Minibinder substitutions against shikimate kinase

The target was an actinomycete shikimate kinase, an enzyme of the pathway that supplies aromatic amino acids.

Target sequence: MSPRVVLVGPPGAGKSSVGRRVAAHLGMRLRDTDTDIERLAGKAITEIFIDDGEPAFRQMEREAVSAALAEHDGVLSLGGGAVGDAGIRAELGRHHVVFLDVGLADAVSRVGLNKDRPLLLDSPRAQLKRLLDERRPLYEEVATVTVVTSGRSIDEVAQEVIAHV

Starting binder, 89 residues: MDKEKKEELKELLKILKEKGYLLSEDSDDEKILKFFETAYEAGFSLKVIELAIKAQSIMFGDQGIIYTEEEYIELLKMAKKKVEEEEKR

The site combined a helical face around target T46, F49 and I50, a leucine-rich loop at P118 to D122, and a helix running through Q127 to R135. All structures and binding outcomes here were computed, and none was measured. Substitutions always refer to the binder. Each variant was built on the current lead, initially the starting binder, and replaced it only if predicted to bind better.

K31Y + F60Y changed a lysine resting on target D122 and a phenylalanine lying against target L121, Q127 and L128. Weaker binding was computed for the pair. Y31 stayed on D122, while Y60 hydrogen-bonded to the target P124 backbone and left Q127 and L128. The new bond may not have repaid that lost packing.

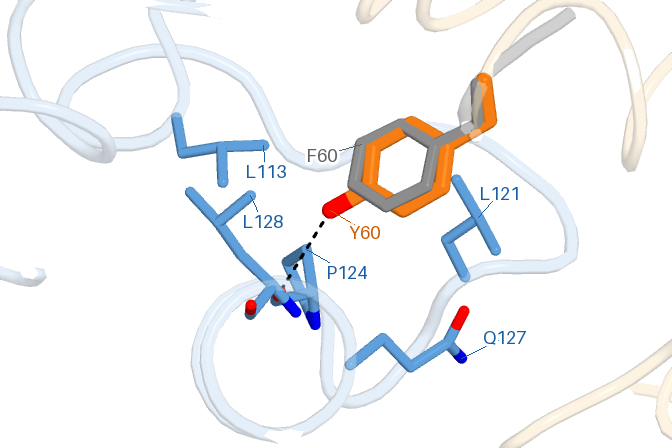
F60Y near target L121, P124, Q127 and L128, with the old side chain gray, the new one orange and target residues blue. Throughout, dashed lines are the polar contacts of just the one model drawn; some don't hold up in repeat predictions, and the text doesn't count them.

L23D + M59Q replaced a loop leucine touching target Q127 and R130 and a methionine touching target I45 and T46. As a result, predicted affinity increased, and this became the current lead. D23 made a backbone hydrogen bond to target D122, despite their like charges, and Q59 stayed on T46. Binder G20 and K31 gained hydrogen bonds to target R130 and L120, so a better-seated loop region may have outweighed some lost leucine contacts.

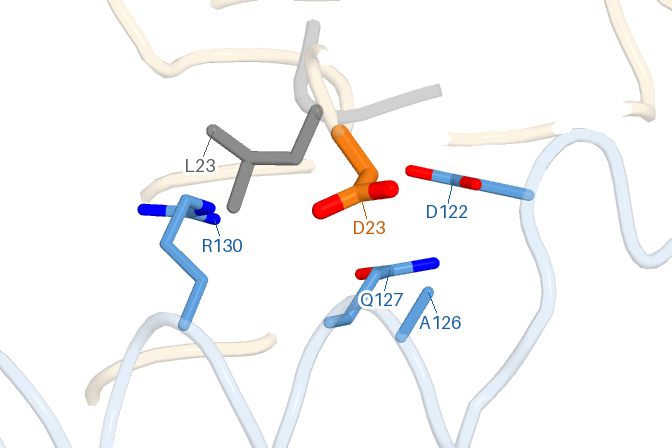
L23D with target D122, A126, Q127 and R130.

I58L + I66V altered isoleucines that met target F49, E54 and F57, and target L120 and P124, respectively. The variant was predicted to bind more strongly than the current lead and took its place. L58 kept F49 and E54, while V66 lay against target K115 and P118. The smaller valine may have suited that loop, though neither substitution was tested alone.

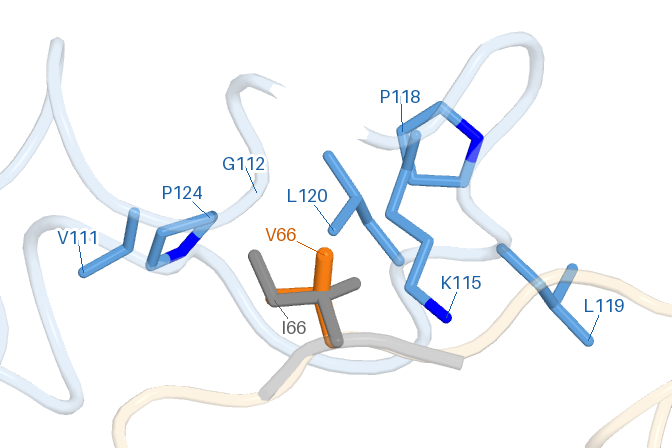
I66V with target K115, P118, L120 and P124.

F60W enlarged the ring that now sat among target V111, Q127, L128 and L131. The computed result was weaker binding. W60 lost L131, suggesting, as the tyrosine had, that this largely nonpolar pocket fitted phenylalanine better than a larger, more polar ring.

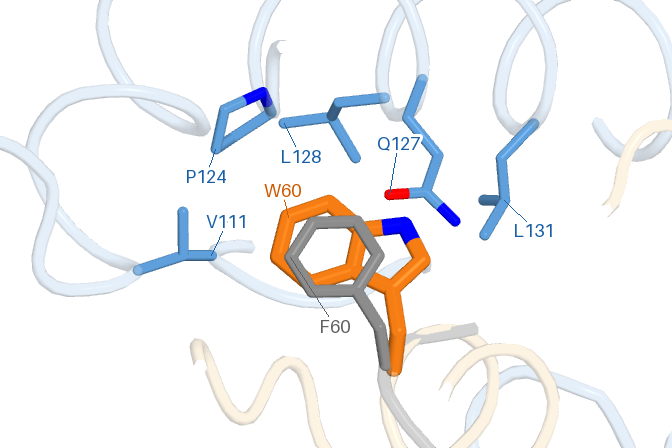
F60W with target V111, Q127, L128 and L131.

F35I + T68G changed a phenylalanine on target L119 and L121 and a threonine grazing target K115 and R117 to L119. Predicted affinity decreased. I35 reached L120 instead of L121, G68 remained peripheral, and binder D23 and K31 lost their hydrogen bonds to the target loop. The broad ring may have helped hold that loop in place.

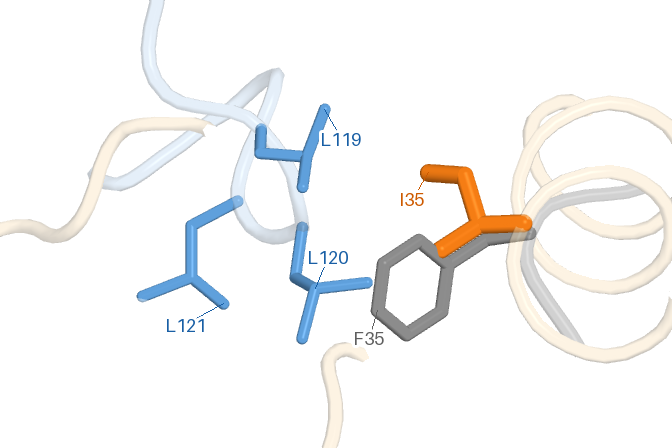
F35I with target L119, L120 and L121.

G61F + E71Q replaced a glycine whose backbone bonded to target R135 and a glutamate paired with target K115. This variant was expected to bind less strongly than the current lead. F61 kept the bond and reached target L131, but neutral Q71 made no lasting contact. Losing the salt bridge was a plausible cost, as was the renewed loss of the binder's D23 and K31 hydrogen bonds.

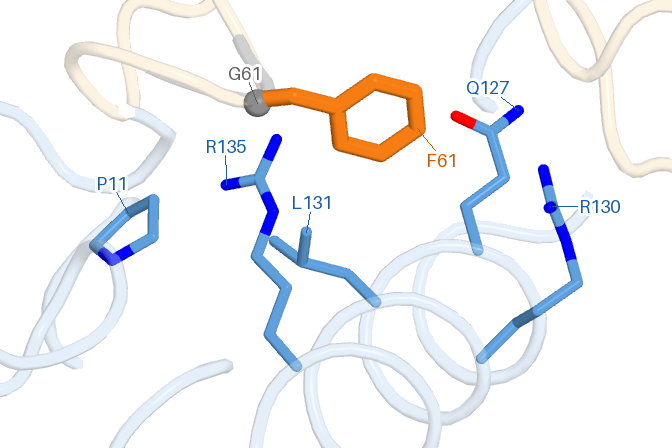
G61F with target L131 and R135.

E71W + L75I changed the same glutamate and a leucine against target I50. Binding was computed to be weaker. W71 found no stable partner, I75 shifted to target T46, and binder V66 left target K115 and P118. The recurring loss suggested that the charge pair with K115 mattered, without isolating it.

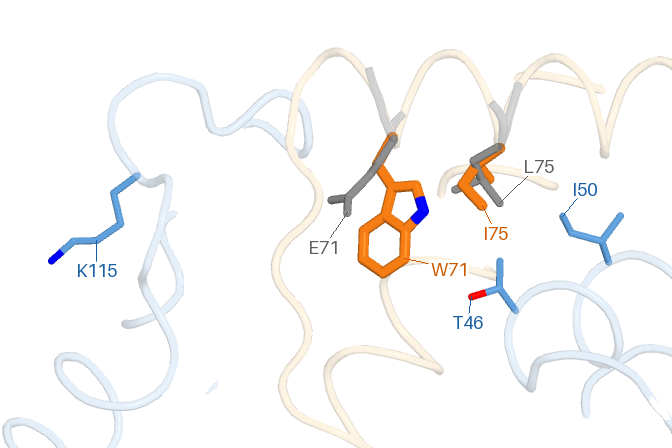
L75I and E71W with target T46, I50 and K115.

L22G + L58Y altered one leucine on target D122 and another on target F49 and E54. Predicted affinity fell sharply. G22 gained a backbone hydrogen bond to D122 and Y58 bonded to E54, but binder D23 lost its packing with target R130, and K31 left target L120 and L121. Removing the leucine in favor of flexible glycine may have loosened the binder's loop.

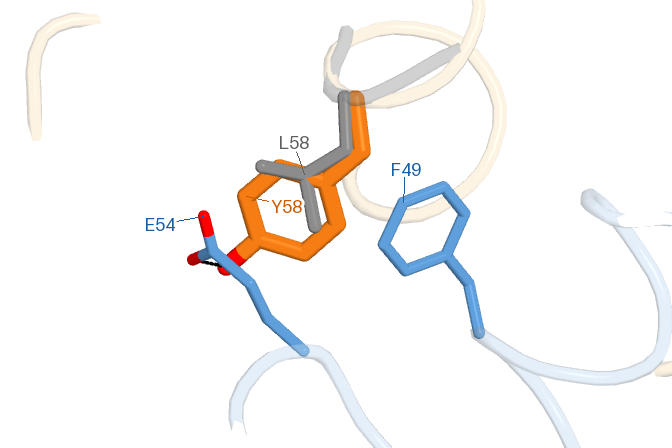
L58Y with target F49 and E54.

G61D + M78R changed the glycine bonded to target R135 and a methionine over target E47 and I50. The variant was predicted to bind about as strongly as the current lead, which stayed. R78 formed salt bridges with target E47 and D51 but approached the like charge of K43, while D61 touched target L131 and lost the R135 bond. Gains and losses may have cancelled.

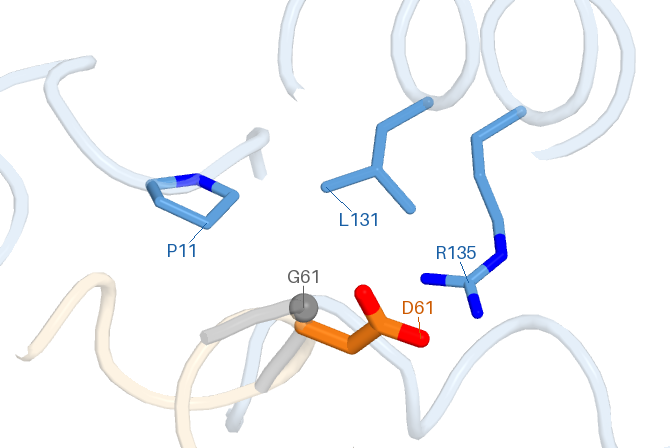
G61D with target L131 and R135.

L22T + T68M replaced the leucine on target D122 and the threonine skimming the target loop. Far weaker binding was computed. M68 reached target R117, but T22 only brushed target L121, and the binder's D23 and K31 hydrogen bonds disappeared. As with glycine, a smaller residue at binder position 22 may have left this region unsupported.

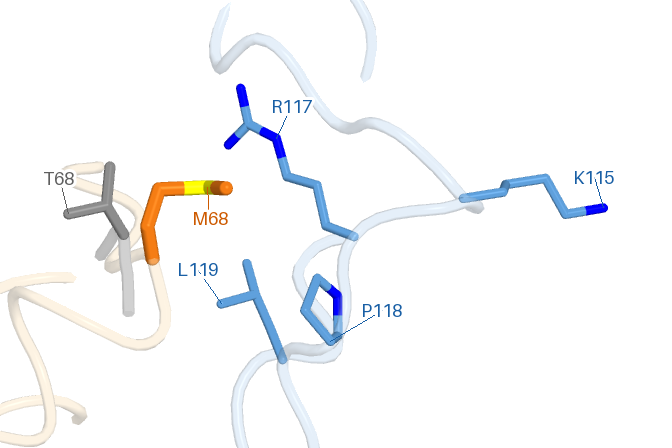
T68M with target K115, R117, P118 and L119.

S24V + F35N changed a serine in slight contact with target D122 and the phenylalanine on target L119 and L121. Modelled affinity dropped greatly. V24 had no lasting contact, N35 scarcely reached L119, and binder I32 left L121. A small polar amide was probably poor cover for these leucines.

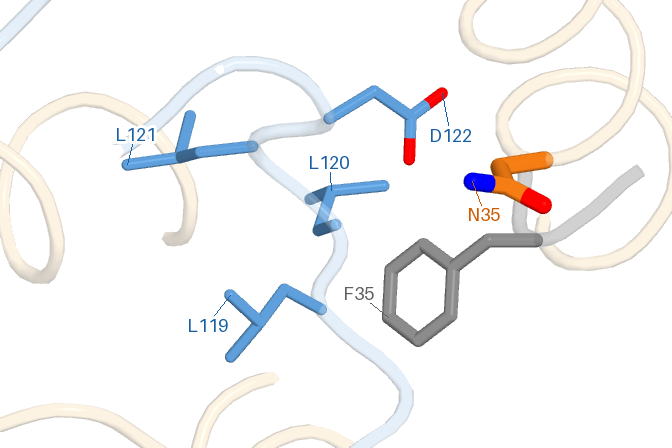
F35N with target L119, L120 and L121.

A55L enlarged an alanine facing target F49 and I50. The variant was predicted to bind far less strongly than the current lead. L55 touched the same residues, but binder L51 lost I50, K31 lost target L121 and F60 lost target L131. Leucine may have been long enough to prop the surfaces apart.

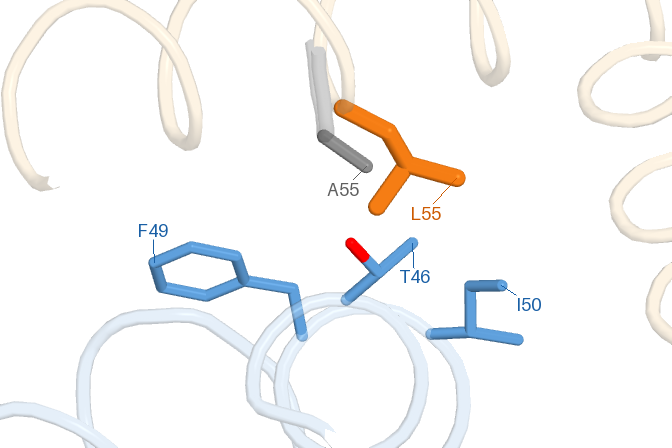
A55L with target T46, F49 and I50.

A52E + D62N changed an alanine without steady target contact and an aspartate that paired with target R58 and bonded to the target G80 and G81 backbone. The computed outcome was far weaker binding. No reliable bound arrangement emerged, so new contacts could not be read. Neutralizing the aspartate may have removed an anchor, or the added glutamate may have disturbed the binder's helix.

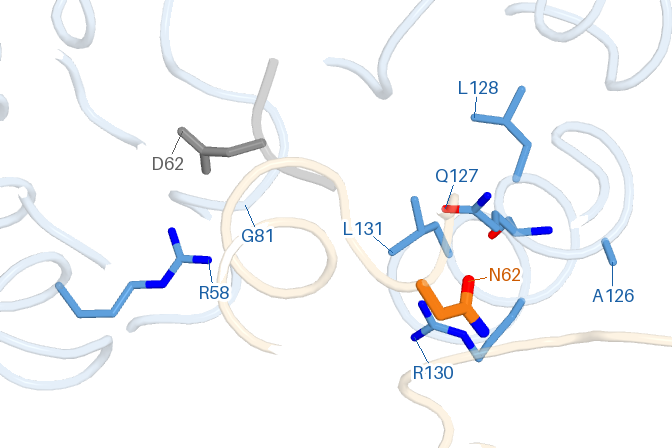
D62N laid onto the earlier design's pose, with target R58, G81, R130 and L131.

A55V put a short, branched side chain in place of the alanine facing target F49 and I50. Predicted affinity increased, making this the current lead. V55 kept both neighbors. Binder D62 gained a salt bridge with target R135 while giving up F57 and G81, and binder Q63 bonded to target D34. Valine apparently filled a space too shallow for leucine.

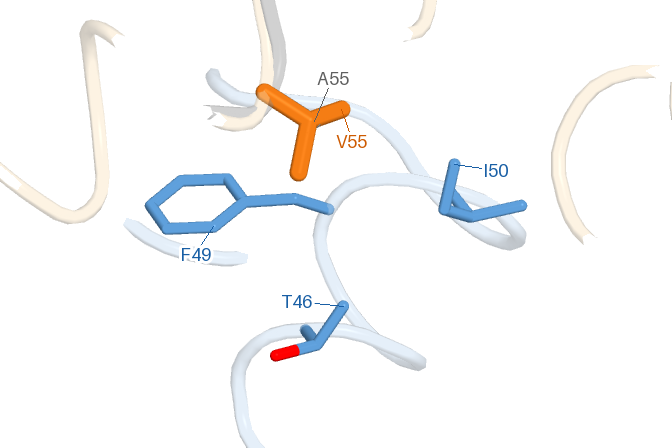
A55V with target T46, F49 and I50.

E69L replaced a glutamate at the fringe of target R117 and L119. The variant was expected to bind about as strongly as the current lead and was not kept. L69 merely grazed L119, probably burying too little surface to matter.

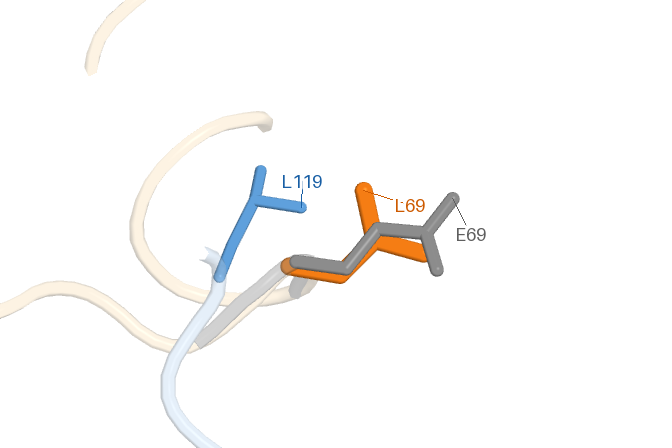
E69L with target L119.

D23K + V66E changed an aspartate, by now bonded to target D122 and paired with target R130, and a valine on target V111 and P118. Much weaker binding was computed. K23 paired with target E134 instead, E66 moved to target L113, and binder D62 and Q63 lost their bonds to target R135 and D34. Either the charge reversal beside R130 or an acid on a nonpolar patch could have been responsible.

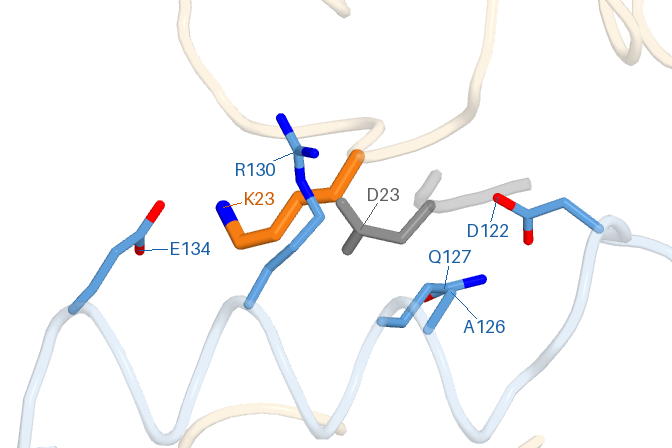
D23K with target D122, R130 and E134.

I53V shortened an isoleucine with no consistent target contact. Predicted affinity held, and the current lead stayed. V53 lightly touched target L121 and binder L51 lost target I50, changes that apparently mattered little.

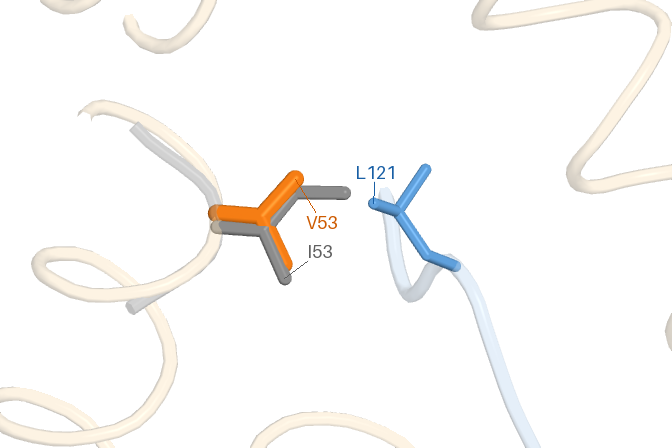
I53V with target L121.

The best design overall carried L23D + A55V + I58L + M59Q + I66V. It had a confidently modelled interface and was predicted to bind far better than the starting binder.

Final sequence: MDKEKKEELKELLKILKEKGYLDSEDSDDEKILKFFETAYEAGFSLKVIELAIKVQSLQFGDQGIVYTEEEYIELLKMAKKKVEEEEKR

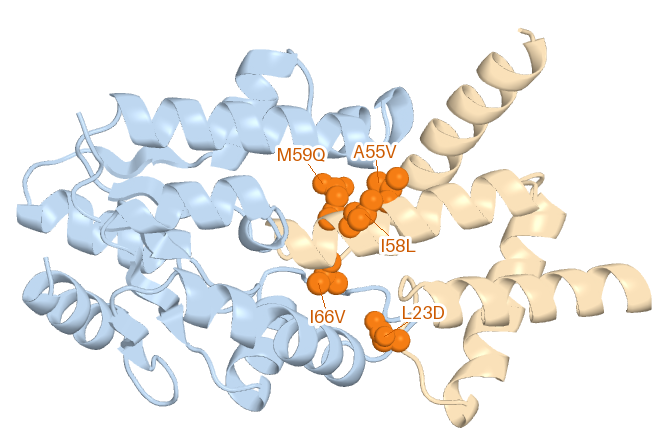
The final complex, with the target pale blue, the binder pale orange and side chains that differ from the start as orange spheres.

The predictions favored closely sized nonpolar side chains on the binder. The clearest cases, each isolated by a single substitution, were valine at 55 against target F49 and I50, where alanine was poorer and leucine much poorer, and phenylalanine over tryptophan at 60, among target V111, L128 and L131. Paired substitutions gave less certain support to leucine at 22 on target D122, phenylalanine at 35 on target L119 and L121, leucine at 58 on target F49, and valine at 66 on target V111 and P118.

Around that packing, the favored design placed acids opposite the target's basic residues: binder D23 at R130, D62 at R58 and R135, and E71 at K115. Binder Q59 bonded to target T46, and binder D23 and K31 held the backbone-rich contacts along the target loop at D122 and L120. Conservative or peripheral changes at binder positions 53 and 69 made little predicted difference. The predictions argued against oversized residues at 55 and 60, smaller or polar ones at 22 and 35, and removing those acids, even in variants that gained a hydrogen bond or salt bridge elsewhere.